The target was an exonuclease domain-containing protein from Tumebacillus.

Target sequence: MTYVIFDLEWVATFAKGQVPEIISIGAVKLDRDLNECGQFASFVRPKRARMLNKRTVRMTKIRPEDVRTSEDFAKVWKKFLQWIGDEEYFLLTWGPTDIRTLLANCKMHRVPLAWLRNYNDLQAEFGRLQELKNQTGLMEALEALQLKPIGAHHSAVDDARNTAQIFKSLYNKLQLVRNNHAGLLKAFAPKQPRRPSRTLSTQSRTRRGKHEERVERAGRKP

Starting nanobody, numbered sequentially along the chain: QVQLQESGGGLVQPGGSLRLSCAASGLTISFYAMGWFRQAPGKEREFVAMIIWSSGSTDYADSVKGRFTISRDNGKNTVYLQMDSLKPEDTAVYYCAAGPSVGSGYTRPRFYTSWGQGTQVTVSS

Predicted starting complex, target first:
Amino acid sequence: MTYVIFDLEWVATFAKGQVPEIISIGAVKLDRDLNECGQFASFVRPKRARMLNKRTVRMTKIRPEDVRTSEDFAKVWKKFLQWIGDEEYFLLTWGPTDIRTLLANCKMHRVPLAWLRNYNDLQAEFGRLQELKNQTGLMEALEALQLKPIGAHHSAVDDARNTAQIFKSLYNKLQLVRNNHAGLLKAFAPKQPRRPSRTLSTQSRTRRGKHEERVERAGRKP
Amino acid sequence: QVQLQESGGGLVQPGGSLRLSCAASGLTISFYAMGWFRQAPGKEREFVAMIIWSSGSTDYADSVKGRFTISRDNGKNTVYLQMDSLKPEDTAVYYCAAGPSVGSGYTRPRFYTSWGQGTQVTVSS
């Protein structure tokens, strides 16, 4: 049993029905004893958003050349699944926007969903355990748990590491769900999309948003 | 706790050679890639070389290809940077880093999660 904590970054969208295309993935893997046993980080070349808009570059600090020379989503996701390996795993994120965005990109790139098995939203679990009505940003949750943020800036891998800190801190209280792919498809699979109101879900700078917004990012390491 | 310690820096004449070492502890090194970065005064930290520990696969910045060689010693948890045909432009603080062994962003410092303190390399006559 392993725990794969991941974070995504995507292109900000301005039009209805536009898929927010993933441009970065970062992840850490924990073994059954919660010891780190791997990291994954990659840029992703978007299919339709060939040039990053100024808003996306400003928010993520991802350069257009980083993504332009990268492999597309289908190839990167295949490498990600290979990196996870054959051992049974949980997939974990901070908030529901990452899984929603991931499923939309899988549909866009015709990527099969056999990998979608044991997914849990740690932001929802944090809210349940703290008896909160509103979503809590990653940095706010770290502060509430008296955990020091890792990294100087948002990046997908550092946000995944920070999410992993919270996971370890709450581990004995978590109610992790298994074999929940059917429910996830019902809840998060691409449908008639609502207009996203977000300027990219980098970093807690999106705390002003409403319920549909996410704030998860991995930061750069010094 | 991960610790990376560089050694082997110093002063050398143009055309000379140095070998840098980076001893790693507090990690299962086969899960990681090891990289060398450098930073000249007033400049950003730039990629020099990387090695994926488990496979031995390597990559280099264009500016050092053919002159620098990264290698590893499995028995000592140590990565090396052999620097030959040194130029004044190679003068910098050299940093060892550990990060993801899988992915495509390894030329960016942002993807490396652990760093050494650095060792000075000065190429001057």
């Amino acid at each position: 049993m392993t725990y794969v904590i991941f974070d995504l970054e995507w292109v900000a969208t301005f039009a209805k029905g536009q898929v927010p295309e993933i441009i970065s993935i970062g992840a850490v893997k924990l073994d059954r004893d919660l010891n780190e046993c791997g990291q994954f980080a990659s840029f992703v070349r978007p299919k339709r958003a060939r040039m990053l808009n100024k808003r996306t570059v400003r928010m993520t600090k991802i350069r257009p050349e980083d993504v332009r020379t990268s492999e597309d989503f289908a190839k990167v996701w295949k490498k990600f699944l290979q990196w996870i390996g054959d051992e049974e795993y949980f997939l974990l994120t901070w908030g529901p926007t990452d899984i929603r965005t991931l499923l939309a990109n899988c549909k866009m790139h015709r990527v099969p969903l056999a990998w979608l098995r044991n997914y849990n939203d740690l932001q929802a679990e944090f809210g349940r355990l703290q008896e909160l009505k509103n979503q809590t940003g990653l940095m706010e949750a770290l502060e509430a748990l008296q955990l020091k943020p890792i990294g100087a800036h948002h990046s997908a891998v550092d946000d995944a590491r920070n999410t992993a800190q919270i996971f370890k801190s709450l581990y004995n209280k978590l109610q992790l769900v298994r074999n929940n792919h059917a429910g996830l498809l019902k809840a998060f699979a691409p449908k008639q999309p609502r207009r996203p109101s977000r300027t990219l879900s980098t970093q807690s700078r999106t705390r002003r948003g409403k319920h549909e917004e996410r704030v998860e990012r991995a930061g750069r390491k010094p | 706790q991960v610790q990376l310690q560089e050694s082997g820096g110093g002063l050398v004449q143009p055309g000379g050679s140095l070998r840098l070492s980076c001893a790693a502890s507090g990690l299962t090194i086969s899960f990681y890639a090891m990289g060398w970065f450098r930073q000249a005064p007033g400049k950003e930290r730039e990629f020099v070389a990387m090695i994926i520990w488990s496979s031995g696969s390597t990559d280099y910045a264009d500016s050092v290809k053919g002159r620098f060689t990264i290698s590893r010693d499995n028995g000592k948890n140590t990565v090396y940077l052999q620097m030959d045909s040194l130029k004044p432009e190679d003068t910098a603080v050299y940093y060892c880093a550990a990060g993801p062994s899988v992915g495509s962003g390894y030329t960016r410092p942002r993807f490396y999660t652990s760093w050494g303190q650095g060792t000075q390399v000065t190429v001057s006559s």

All structures and binding effects reported here were computed, and none were measured.

## Design 1: Y32A

Modeling suggested that, upon the edit Y32A, the binder lost much of its affinity for the target. In CDR1, Y32 had hydrogen-bonded to target E36 and rested against Q39. Alanine has neither the hydroxyl nor the ring, which probably explained why the variant could not be placed reliably. The starting nanobody remained the current lead.

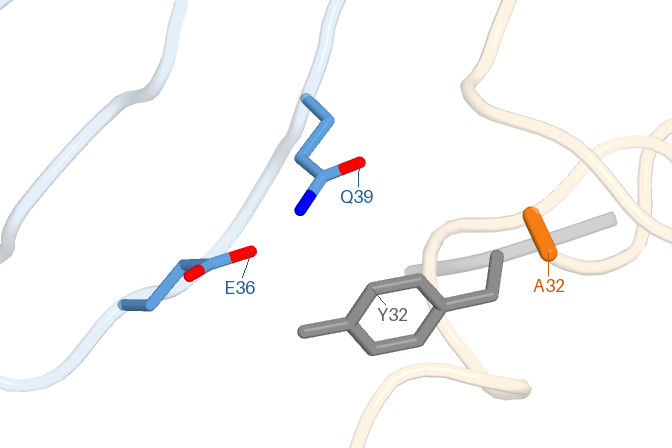
Y32A beside target E36 and Q39, with the old side chain in gray, the new one in orange and target residues in blue. In every panel, a dashed line is a polar contact in that particular model; a bond that most other predictions lack is treated as absent in the text.

## Design 2: S101Y

With S101Y engineered into CDR3, the binder was predicted to be a far looser partner. S101 had only grazed target Q39, and the tyrosine variant had no dependable binding mode. A large ring may not have fitted there, so light contact did not necessarily mean spare room.

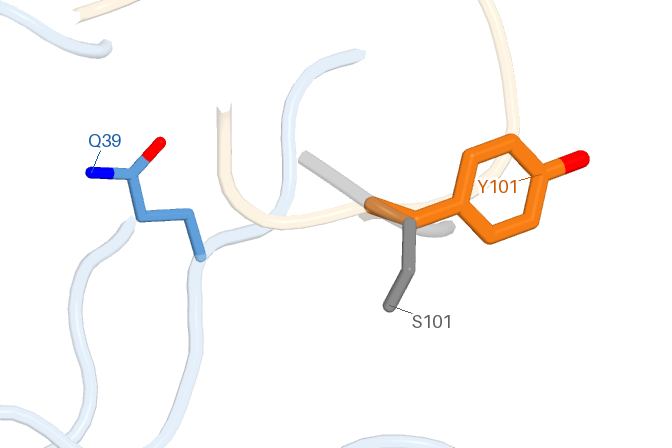
S101Y near target Q39, with the variant laid onto the earlier pose.

## Design 3: F111Q, Y112D, T113S

F111Q, Y112D and T113S together vs. the current lead: much weaker predicted binding. In CDR3, F111 had covered target A41, S42 and F43, T113 had leaned on R161, and Y112 had made no lasting contact. The variant's position was uncertain. Replacing two aromatic rings with polar groups could have cost both packing and loop support, but no single edit could be blamed.

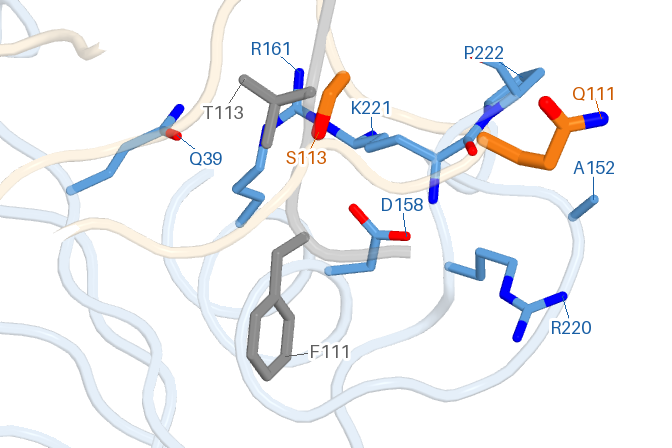
F111Q and T113S laid onto the earlier pose, with target residues including Q39, D158 and R161.

## Design 4: Y32W

Edited by Y32W, the binder was expected to bind much less strongly. No trustworthy pose remained in which to recover the contacts with target E36 and Q39. Tryptophan is aromatic, but it is bulkier than tyrosine and lacks its hydroxyl. Together with Y32A, this suggested that the site needed tyrosine's particular shape and hydrogen bond.

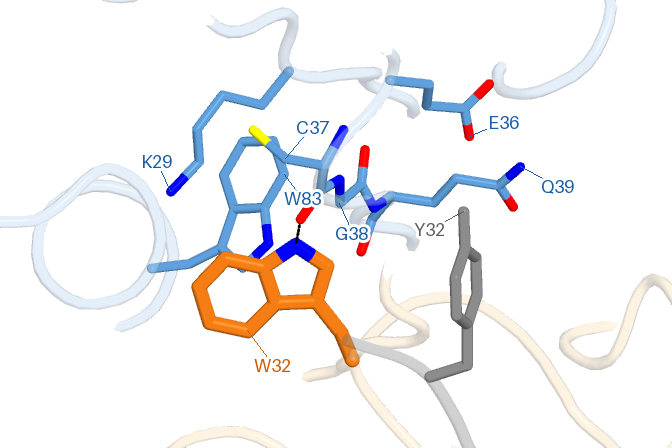
Y32W among target residues including E36, Q39 and W83.

## Design 5: R108P

The binder bearing R108P was predicted to engage the target about as tightly as the current lead. In CDR3, R108 had formed a salt bridge with target D66 and lain against F43 and R63, despite sharing R63's positive charge. Proline kept none of these contacts, and the pose shifted.

Binder R110 lost its hydrogen bond to the target T60 backbone, while binder F31 gained contact with target K29 and backbone hydrogen bonds to Q39 and W83. These gains may have offset the losses. The edit was not kept.

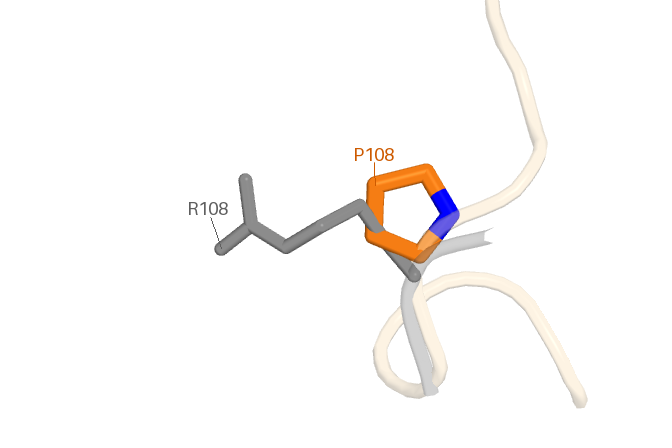
R108P, with the old binder laid onto the new pose and no target residue close enough to draw.

## Design 6: P109A

Modeling suggested that P109A sharply reduced affinity. P109 had no persistent contact with the target, yet the variant could not be docked convincingly. Contacts did not explain this, though proline's rigid backbone may have held CDR3 in shape.

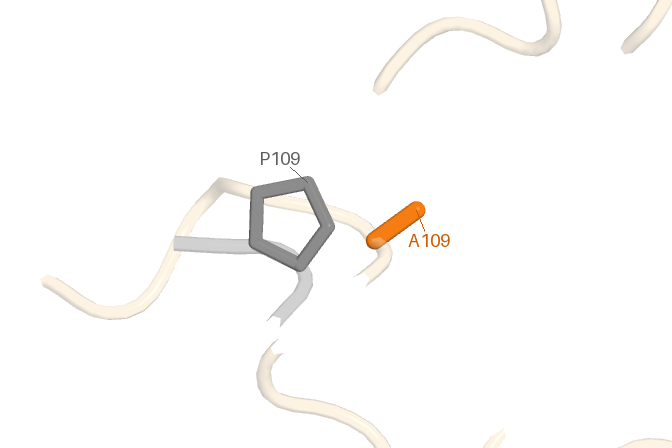
P109A, with no target residue close enough to draw.

## Design 7: R110L

With R110L in CDR3, the target was predicted to find the binder a far tighter partner. R110 had offered just a hydrogen bond to the target T60 backbone. L110 instead nestled against target F43, K61 and S155, and its backbone hydrogen-bonded to S155. Framework E44 of the binder also gained a salt bridge with target R63.

Leucine's nonpolar side chain plausibly suited the F43 ring and helped seat the loop. This design became the current lead.

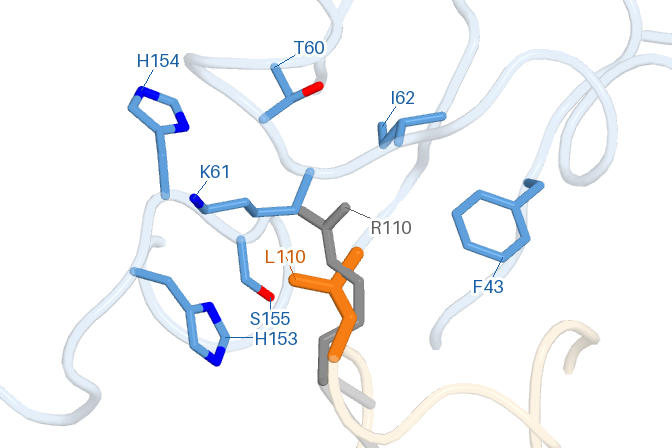
R110L among target residues including F43, T60, K61 and S155.

## Design 8: F111Q

F111Q alone vs. the current lead, now carrying L110: far weaker in the prediction. F111 had spanned target A41, S42 and F43, and with glutamine the binder found no reliable placement. In this background, the broad ring seemed to supply packing that a flexible amide could not replace.

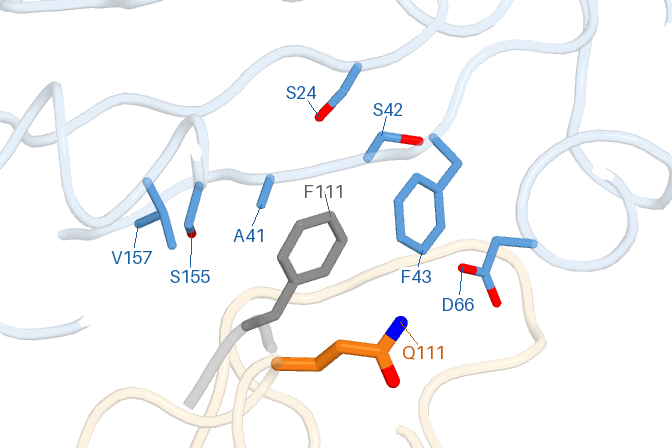
F111Q with target residues including A41, S42 and F43.

## Design 9: G99N

Edited by G99N in CDR3, the binder was expected to bind much less strongly. G99 had just brushed target Q39, and asparagine made no consistent contact. Binder S101 gained contact with target A41, but binder Y32 lost its hold on E36 and Q39, and the salt bridge from binder E44 to target R63 disappeared. Adding a side chain probably disturbed the loop and its neighbors.

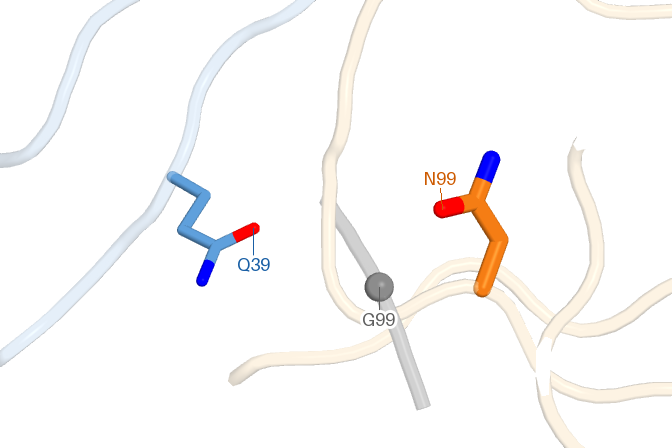
G99N near target Q39.

## Design 10: P100D

The binder bearing P100D was modeled as engaging the target far less tightly than the current lead. In CDR3, P100 had sat along target Q39, F40 and A41, and the aspartate variant had no credible pose. The edit likely both loosened the loop and put a charge against a partly nonpolar surface.

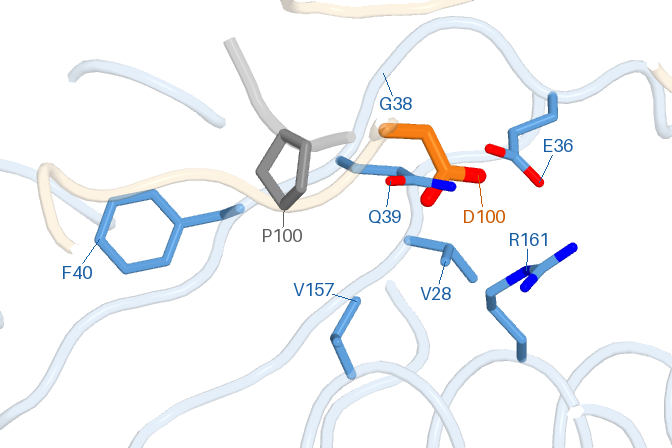
P100D laid onto the earlier pose, with target residues including Q39 and F40.

## Design 11: F31N, L110R, T113S

Modeling suggested that, upon F31N, L110R and T113S together, the binder gained affinity. In CDR1, N31 kept phenylalanine's contact with target C37 and added a hydrogen bond to its backbone.

The restored R110 did more than it had at the start. Like leucine, it touched target F43 and S155 and kept the backbone hydrogen bond to S155. It also traded K61 for I62, hydrogen-bonded to the T60 backbone and formed a salt bridge with E9. Arginine's long stem could evidently pack while its charged tip reached polar partners.

T113 had by then been hydrogen-bonding to target Q39 and R161 and touching V157. S113 kept only R161, now bonding through its side chain, and binder S114 gained a hydrogen bond to R161 too. Credit could not be divided among the edits, and all three entered the current lead.

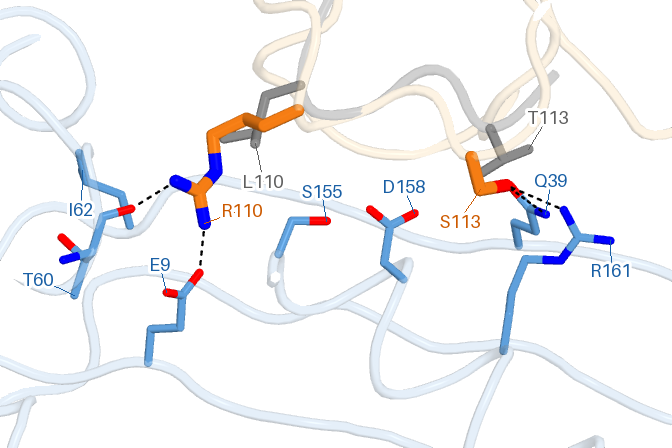
L110R and T113S with target residues including E9, T60, S155 and R161.

## Design 12: R110E

With R110E engineered in, the binder was predicted to be a much looser partner. Glutamate gave up arginine's salt bridge, hydrogen bonds and packing, and merely skimmed target K61, S155 and D158. Binder E44, R108 and S114 also lost contacts with target R63, D66 and R161, respectively. Since both leucine and arginine had been accommodated, the likely problem was a negative charge near target E9 and D158.

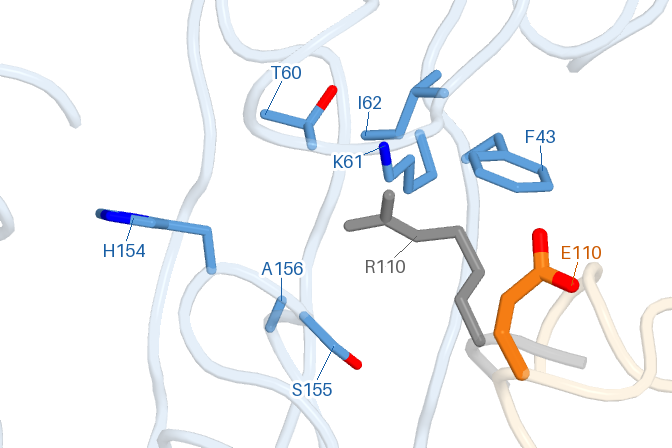
R110E among target residues including F43, T60, K61 and S155.

## Design 13: F111Q

F111Q vs. the current lead, now carrying N31, R110 and S113: stronger predicted binding. In this lead F111 had touched only target A41, and Q111 lay against F43 instead. Binder Y32, R110 and S113 gained packing with target E36, H153 and D158, respectively.

The same edit had fared badly in design 8, where the ring covered three residues. Here there was apparently less to lose, and glutamine may have let its neighbors settle closer. This design became the current lead.

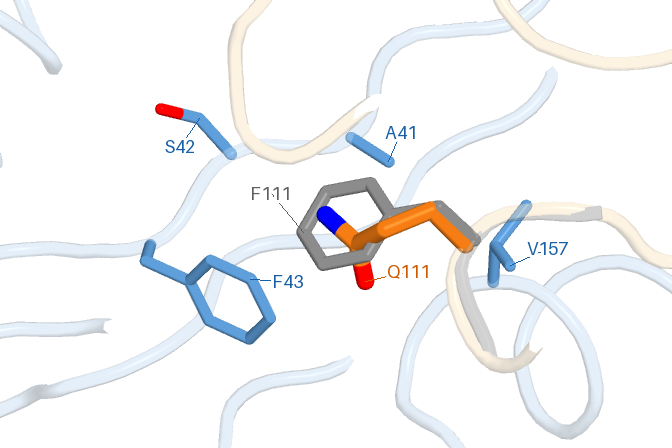
F111Q with target A41, S42, F43 and V157.

## Design 14: G99Q

Edited by G99Q, the binder was expected to bind far less strongly. Glycine's faint contact with target Q39 gave way to a complex that could not be modeled with confidence. As with G99N, the position seemed to need glycine's small size or backbone freedom.

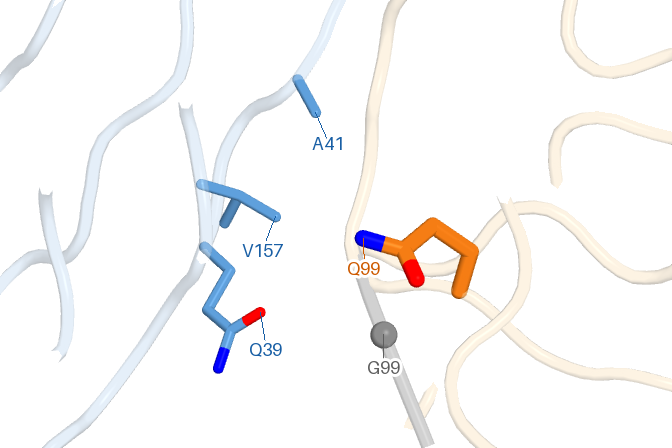
G99Q near target Q39, A41 and V157.

## Design 15: S55G, T107G, R108H

The binder bearing S55G, T107G and R108H was predicted to engage the target much less tightly than the current lead. Positions 55 (CDR2) and 107 (CDR3) made no stable target contact before or after. H108 lost all of arginine's contacts, including the salt bridge with target D66 and a hydrogen bond to the K61 backbone.

The pose shifted. Binder W53 met target W83, and binder S101 formed backbone hydrogen bonds with Q39 and A41, but binder V102 left F40 and A41, and Y32 lost its packing against E36. Because R108P had been tolerated earlier, losing arginine was not necessarily the cause, and the glycines may have made the loops too flexible.

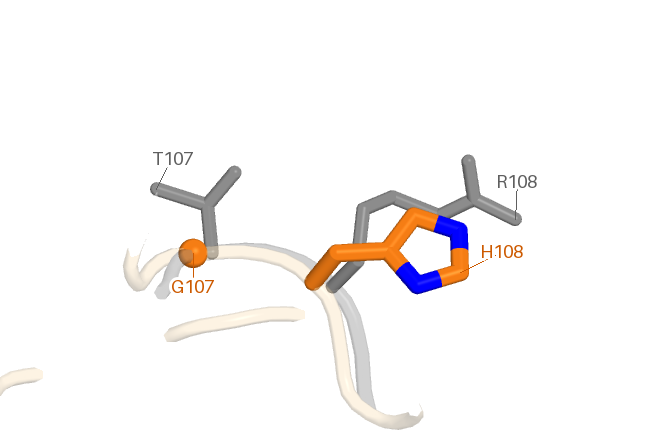
R108H and T107G, with the old binder laid onto the new pose and no target residue close enough to draw.

## Final design and target preferences

Design 13 was the best overall, differing from the start by F31N, F111Q and T113S. Its predicted binding was far stronger, and its interface was modeled confidently.

Final sequence: QVQLQESGGGLVQPGGSLRLSCAASGLTISNYAMGWFRQAPGKEREFVAMIIWSSGSTDYADSVKGRFTISRDNGKNTVYLQMDSLKPEDTAVYYCAAGPSVGSGYTRPRQYSSWGQGTQVTVSS

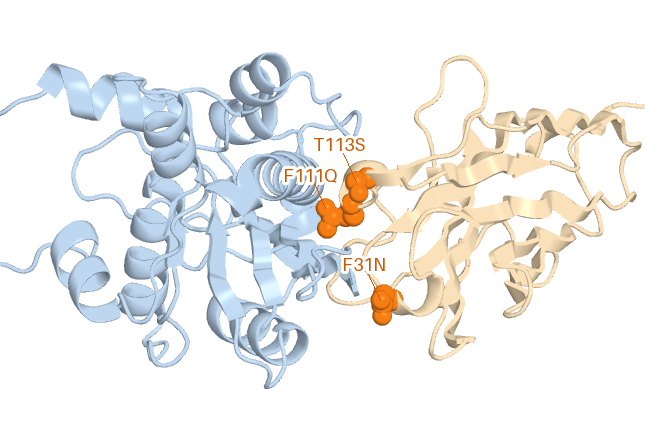
The final complex, with the target in pale blue, the binder in pale orange and the changed side chains as orange spheres.

The predictions favored a binder that followed the target's C37 to F43 strand. Binder N31 hydrogen-bonded to target C37, Y32 held E36 and Q39, and P100 covered Q39 to A41, while V102 and S104 paired with the strand's backbone. Tyrosine at 32 and proline at 100 appeared worth preserving.

Further along CDR3, the models favored a side chain at 110 that could lie against target F43, either leucine or an arginine that reached E9. Serines at 113 and 114 offered hydrogen bonds to target R161. Binder R108 and E44 paired with target D66 and R63, although R108 had been replaceable in the starting design. Position 111 favored phenylalanine while the ring was broadly engaged, and glutamine once it was not.

The predictions argued against acidic residues at binder positions 100 and 110, larger side chains at G99, tyrosine at 101, and replacing P109, even though that proline made no lasting contact with the target.